The binder covers a surface of the urease accessory protein UreE from Rhodobacter capsulatus where an arginine-rich loop and strand run beside exposed hydrophobic side chains and a helix bearing a glutamate. All structures and binding effects described here are computed, not measured.

Target sequence: MSLMHRASRVLPAGGWSGAADHIALDYEARFLRRKRLVAASGAEFLVDLPEVTNLRGGEAFALEDGRLIEVRCGLEPVLVVTGDLTRLAWHVGNRHTPCQIEPDRLLIRDDHVLETMLRGLGARVERRMEPFRPESGAYGSGRTMGHDHGPFHVHA

Starting minibinder, 88 residues: MFSFSRDLSPEEFREYLDAFREHLRRHYPGSPLGRQLLSVVNNADGLKNEDALIDRFAEKYGISESEALDFVSEVEQSIARELRRRAR

This is the structural model for those sequences.
Amino acid sequence: MSLMHRASRVLPAGGWSGAADHIALDYEARFLRRKRLVAASGAEFLVDLPEVTNLRGGEAFALEDGRLIEVRCGLEPVLVVTGDLTRLAWHVGNRHTPCQIEPDRLLIRDDHVLETMLRGLGARVERRMEPFRPESGAYGSGRTMGHDHGPFHVHA
Amino acid sequence: MFSFSRDLSPEEFREYLDAFREHLRRHYPGSPLGRQLLSVVNNADGLKNEDALIDRFAEKYGISESEALDFVSEVEQSIARELRRRAR
């Protein structure tokens, strides 16, 4: 571990420039606390964050040696959903499902139960390999709302 | 949102170990590494933090610290994923 450069900070999108390297991470892989990773160059590094952090595409790991490693959203199985998007998005949101909203389609992660529900509502559903960038929560940037600290924090 | 670390209290670390124990039994019953880590978790007297868990796991089973960290990280991510799924 001492021979591997450590990343203890993540820089927000727009808050950095000039990354020398990058790493592609799918949705679940973007929830990190402590993990050994290999960047596109083959460089190994240790992510070592104080709490589980939801990394976003366009952010960068800041390594202790000054290097930046850009986070990119990796390809993963998604359902591409078309139809009455307003109504469909409401149903997806009602189930608290991460959802990427585009003018002419919705994306959700591949999920057979949700696929069946959406087809039952009249949606056209197609499985594809794409980067998945779900809508951020309503809280945006700013203050933490409540008791969400610790490695496995639990809400009542 | 990010917050900077704090050390887990003894109670929080016991909860951490309890979560590992339950999850390993439920989701890793056929994994040799899972059974080995479960043995360490079940005999966790004197362990105070995650680094100590990783060190004892590596030492007891003769695996590198990197391999031990990788597997503990995998289990931790699996637990966190399950908790996010149940919160939906």

The binder meets this surface mainly through its third and fourth helices. Each variant is made from, and compared with, the best design so far, called the incumbent.

## Positions 16 and 69

The first variant has valine in place of Tyr16, a first-helix residue without lasting target contact, and tyrosine in place of Leu69, which rests against target Met1 and Leu46. The predicted interaction suffers greatly, and no reliable binding arrangement emerges. Tyrosine may be too bulky for the leucine's site, or valine may destabilize the binder's helix.

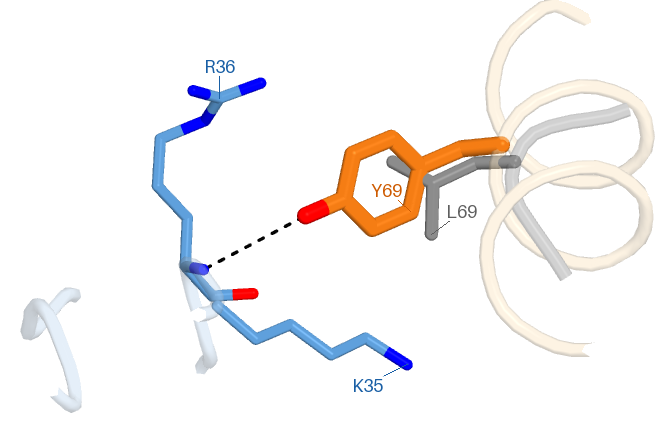
Tyrosine (orange) in place of Leu69 (gray, overlaid from the old binder), with target Lys35 and Arg36 (blue). Here and below, any dashes link polar atoms that lie close in one sampled model; the text follows the consensus of the predictions, so the two can differ.

## Positions 8 and 51

Glutamine in place of Leu8, which grazes target Pro151, accompanies tryptophan in place of Asp51, which forms a salt bridge with target Arg34. As modelled, this variant probably binds less strongly. The binder shifts, and tryptophan lies against target Met1, Arg34 and Leu46, packing that may not repay the lost charge pair.

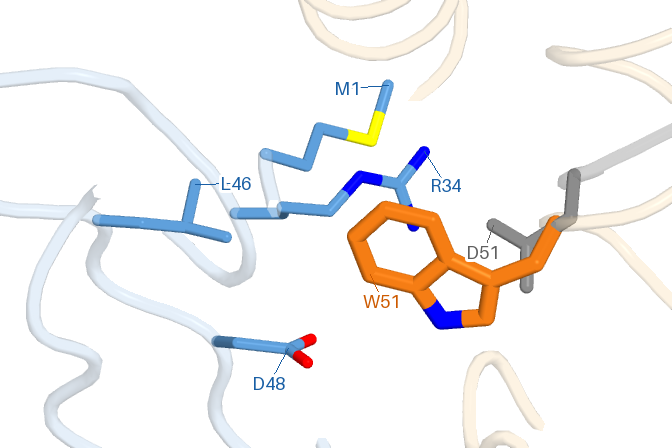
Tryptophan in place of Asp51, with target Met1, Arg34, Leu46 and Asp48.

## Position 20

If we introduce methionine in place of Phe20, a first-helix residue with no stable target partner, we see looser predicted binding. Methionine finds no partner either, but the binder shifts and its Leu69 leaves target Leu46. The ring may support the binder's own fold.

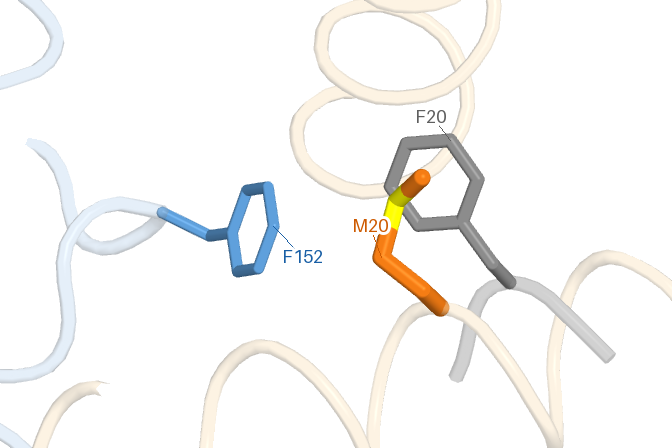
Methionine in place of Phe20, with target Phe152.

## Position 66

Histidine goes in place of Ser66, which lies against target Arg36 from the fourth helix. The computed interaction is essentially unaffected, and the incumbent stays. Although the binder shifts, histidine meets the same arginine, suggesting room for a larger side chain.

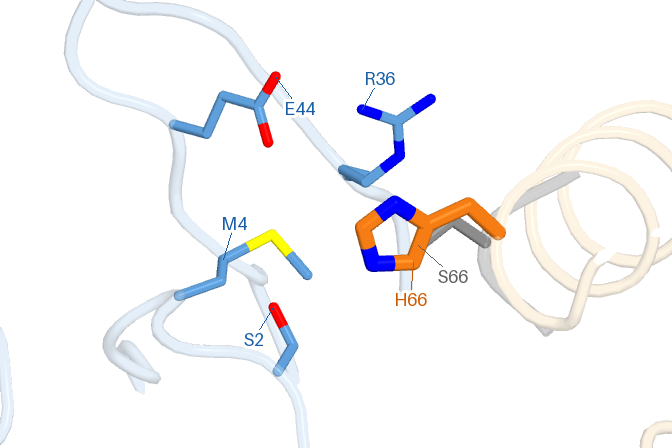
Histidine in place of Ser66, with target Met4, Arg36 and Glu44.

## Position 50

Alanine goes in place of Glu50, a third-helix residue that forms salt bridges with target Arg33 and Arg34. This variant is expected to bind far less strongly. The complex can no longer be modelled reliably, likely because a methyl group cannot replace the carboxylate that anchors these arginines.

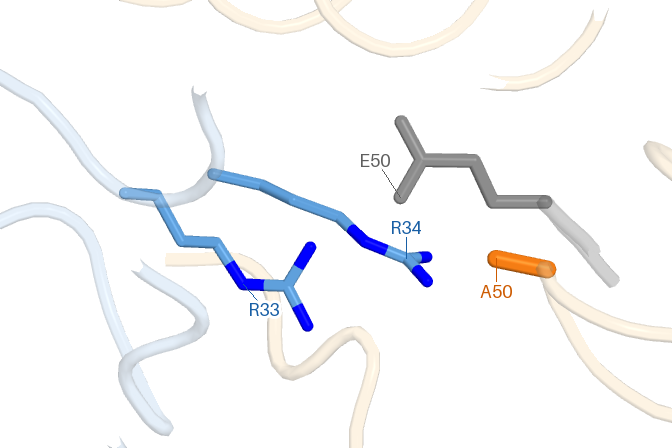
Alanine in place of Glu50, with target Arg33 and Arg34.

## Positions 6 and 88

If we introduce alanine in place of Arg6, a loop residue without lasting contact, and glutamine in place of Arg88, which touches target His96 and Pro98, we see tighter predicted binding. This variant becomes the incumbent. Gln88 only brushes target His96, while a shift settles binder Ser73 against target Arg34 and binder Ala80 against target Phe31. Shedding positive charge may suit this basic surface, though neither replacement can be credited alone.

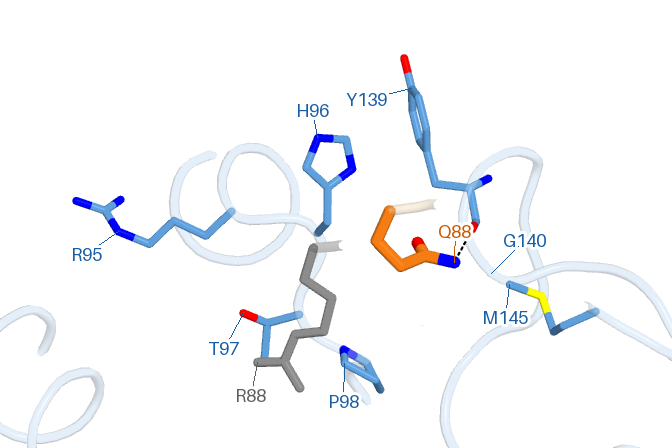
Glutamine in place of Arg88, with target Arg95, His96 and Pro98.

## Positions 6 and 52

Serine in place of Ala6 and aspartate in place of Ala52 alter loop and third-helix positions that lack stable target contacts. The predicted interaction is about the same, and neither replacement is kept. The binder shifts, but both new side chains remain unengaged, which may explain the tolerance.

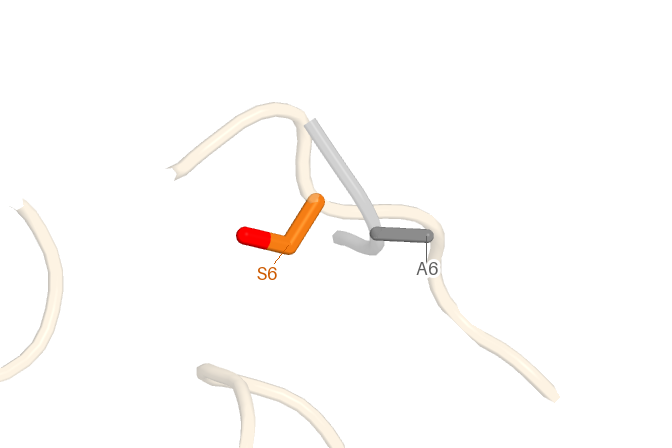
Serine in place of Ala6, overlaid, with no target residue near enough to draw.

## Positions 15 and 76

Threonine goes in place of Glu15, which touches target Pro151, and glutamine in place of Glu76, which pairs with target Arg33 and touches target Phe152. This variant is predicted to bind about as strongly and is set aside. Both positions retain their partners, and glutamine's hydrogen bond to the arginine may stand in for the salt bridge.

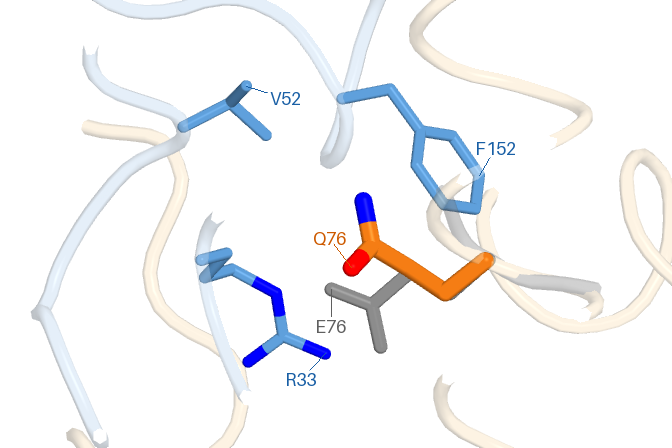
Glutamine in place of Glu76, with target Arg33, Val52 and Phe152.

## Position 5

With lysine in place of Ser5, a loop residue that holds no steady contact, we see tighter computed binding and a new incumbent. Lysine lies along target Glu51, while binder Phe4 and Ala6 gain backbone hydrogen bonds to target Val52 and Pro50, respectively. A long, positive side chain beside the glutamate plausibly helps align the two backbones.

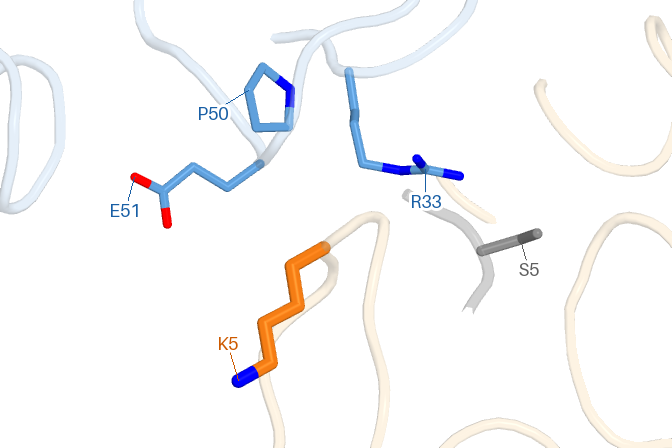
Lysine in place of Ser5, overlaid, with target Arg33, Pro50 and Glu51.

## Positions 4 and 80

Asparagine goes in place of Phe4, which meets target Val52 through packing and a backbone hydrogen bond, and lysine in place of Ala80, which touches target Phe31. The modelled interaction suffers severely, leaving no dependable placement of the binder. Both replacements put polar groups at hydrophobic contacts, so either could be responsible.

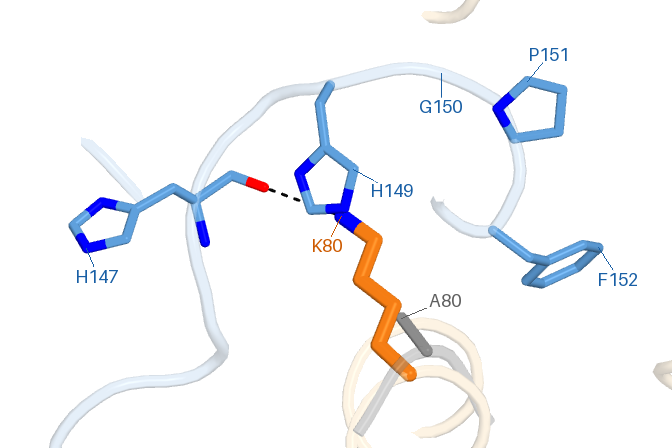
Lysine in place of Ala80, overlaid, with target His147, His149, Pro151 and Phe152.

## Positions 3 and 77

Arginine goes in place of Ser3, an unengaged loop residue, and asparagine in place of Gln77, which touches target Leu32 and hydrogen-bonds to the backbone of target Phe31. This variant is predicted to bind more strongly and becomes the incumbent. Arginine forms a salt bridge with target Glu51 and rests on target Met145. Asparagine keeps the leucine contact but bonds to the backbone of target Arg33 and Arg34. The gain could come from the new charge pair, the shorter amide's fit, or both.

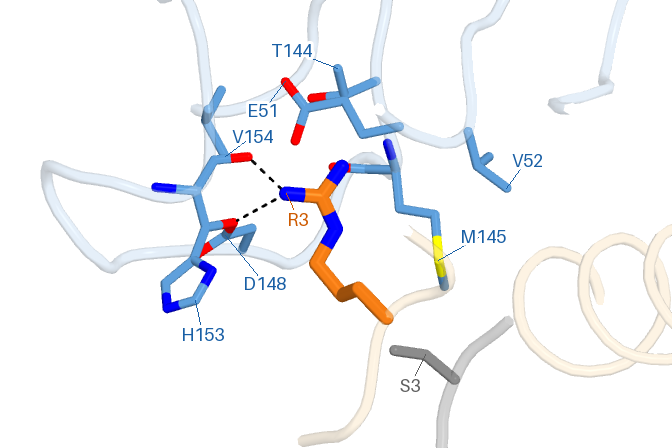
Arginine in place of Ser3, with target Glu51, Val52 and Met145.

## Positions 3 and 88

Asparagine goes in place of Arg3, the partner of target Glu51 and Met145, and arginine in place of Gln88, which now hydrogen-bonds to target Tyr27 and touches target Pro98. We see steady predicted binding, so the incumbent stands. Asparagine hydrogen-bonds to the glutamate and the methionine's backbone, while arginine retains the glutamine's contacts and adds target His96. Comparable polar contacts may suffice, or opposing effects may cancel.

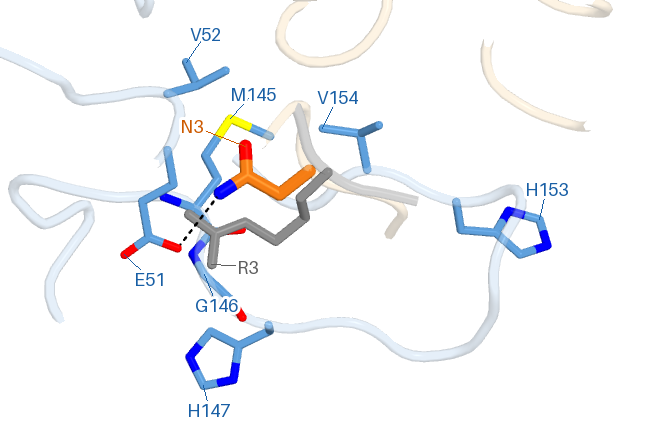
Asparagine in place of Arg3, with target Glu51, Val52, Met145 and Gly146.

## Position 66 again

Glutamate goes in place of Ser66, which now only grazes target Arg36. The computed interaction is largely unaffected, and the replacement is dropped. Glutamate lies against that arginine and bonds to the backbone of target Met1, but binder Asn77 and Ala80 lose contacts, perhaps offsetting the gain.

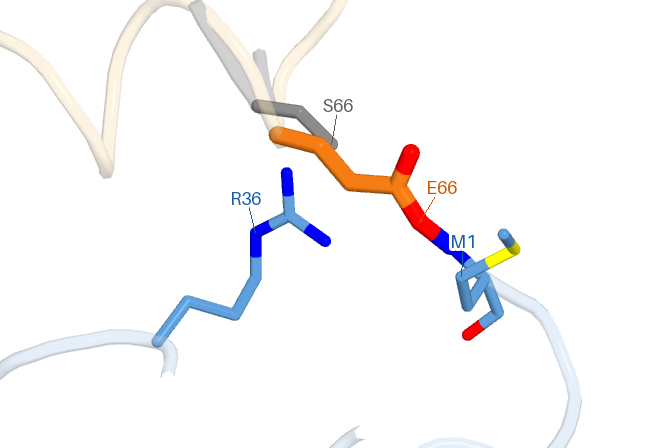
Glutamate in place of Ser66, with target Met1 and Arg36.

## Position 59

Serine goes in place of Glu59, a third-helix residue without a lasting target partner. This variant is expected to bind about as strongly and is not retained. The binder shifts, but serine also stays unengaged, suggesting that this position contributes little to recognition.

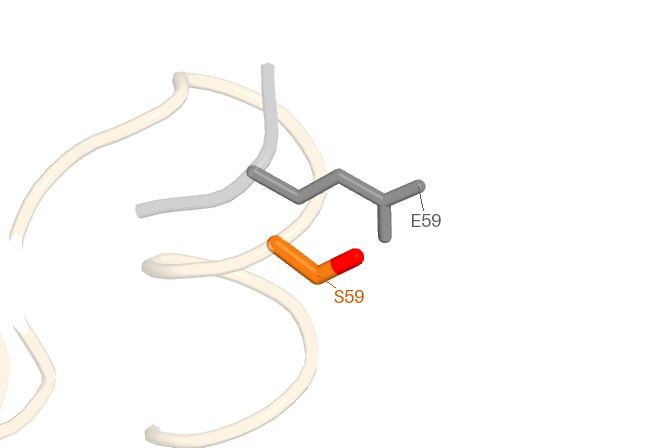
Serine in place of Glu59, with no target residue near enough to draw.

## Position 85

If we introduce asparagine in place of Arg85, which forms a salt bridge from the fourth helix to target Glu28, predicted binding holds steady and the incumbent remains. Asparagine merely skims target Glu28 and Phe152. The bridge may be dispensable because binder Arg81 also pairs with that glutamate.

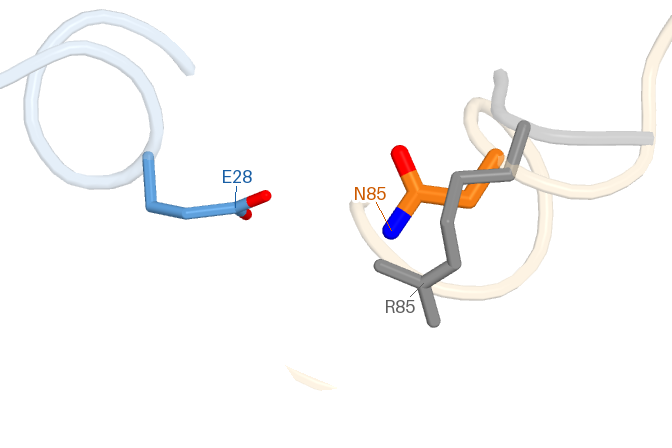
Asparagine in place of Arg85, with target Glu28.

## Positions 3 and 85

Glutamate in place of Arg3 and lysine in place of Arg85 alter the salt-bridge partners of target Glu51 and Glu28, respectively. The modelled interaction is little affected, and neither is kept. Lysine makes no lasting contact, while glutamate pairs with target Arg143. Position 3 seems able to reach partners of either charge.

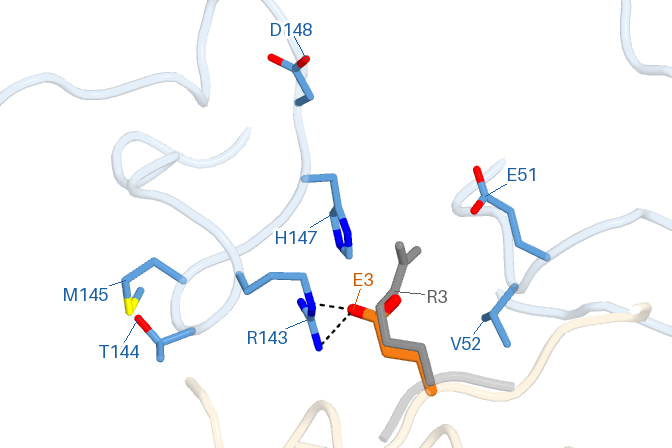
Glutamate in place of Arg3, with target Glu51, Arg143 and Met145.

## Positions 3 and 4

Lysine goes in place of Arg3, which contacts target Glu51 and Met145, and tyrosine in place of Phe4, whose backbone bonds to target Val52. This variant is predicted to bind less strongly. Lysine finds no stable partner. Tyrosine keeps the backbone bond and reaches target Leu32 and Arg33, while binder Asn77, Ala80 and Arg81 lose contacts with that same loop. Tyrosine may compete with the fourth helix, although its effect cannot be separated from the lysine's.

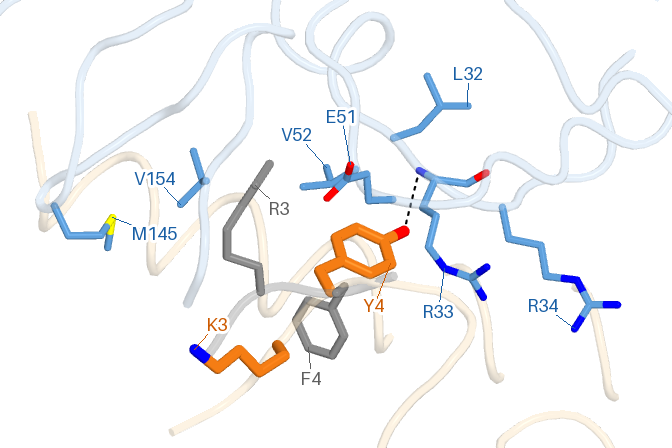
Lysine in place of Arg3 and tyrosine in place of Phe4, with target Leu32, Arg33, Glu51 and Val52.

## What the predictions favor

The best design overall carries arginine in place of Ser3, lysine in place of Ser5, alanine in place of Arg6, asparagine in place of Gln77 and glutamine in place of Arg88. Its predicted binding is far better than that of the starting design.

Final sequence: MFRFKADLSPEEFREYLDAFREHLRRHYPGSPLGRQLLSVVNNADGLKNEDALIDRFAEKYGISESEALDFVSEVENSIARELRRRAQ

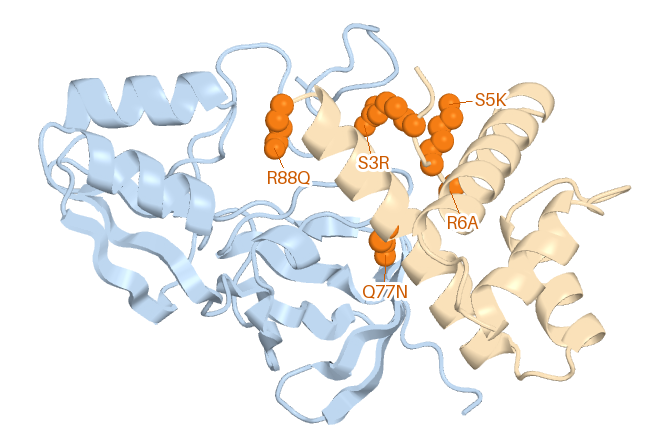
The final complex, with the target pale blue, the binder pale orange and side chains that differ from the start as orange spheres.

The predictions favor acidic side chains facing the target's arginines. Binder Glu50, paired with target Arg33 and Arg34, has the clearest support. Binder Asp51, Asp70 and Glu76 extend the network, though a variant with glutamine at 76 holds level. Along the fourth helix, the favored design sets Leu69 against target Leu46, an amide at 77 against the target backbone, a small nonpolar residue at 80 against target Phe31, and Arg81 beside target Glu28.

In the binder's amino-terminal loop, the predictions favor lysine at 5 beside target Glu51, flanked by Phe4 and Ala6 bonding to the target backbone. Binder positions 3, 59, 66 and 85 accept other polar residues. The clearest things to avoid are alanine at 50 and methionine at 20. Bulky aromatics at 51 or 69, lysine at 3 or 80, and replacements of Phe4 are also suspect, although each appears only alongside another replacement.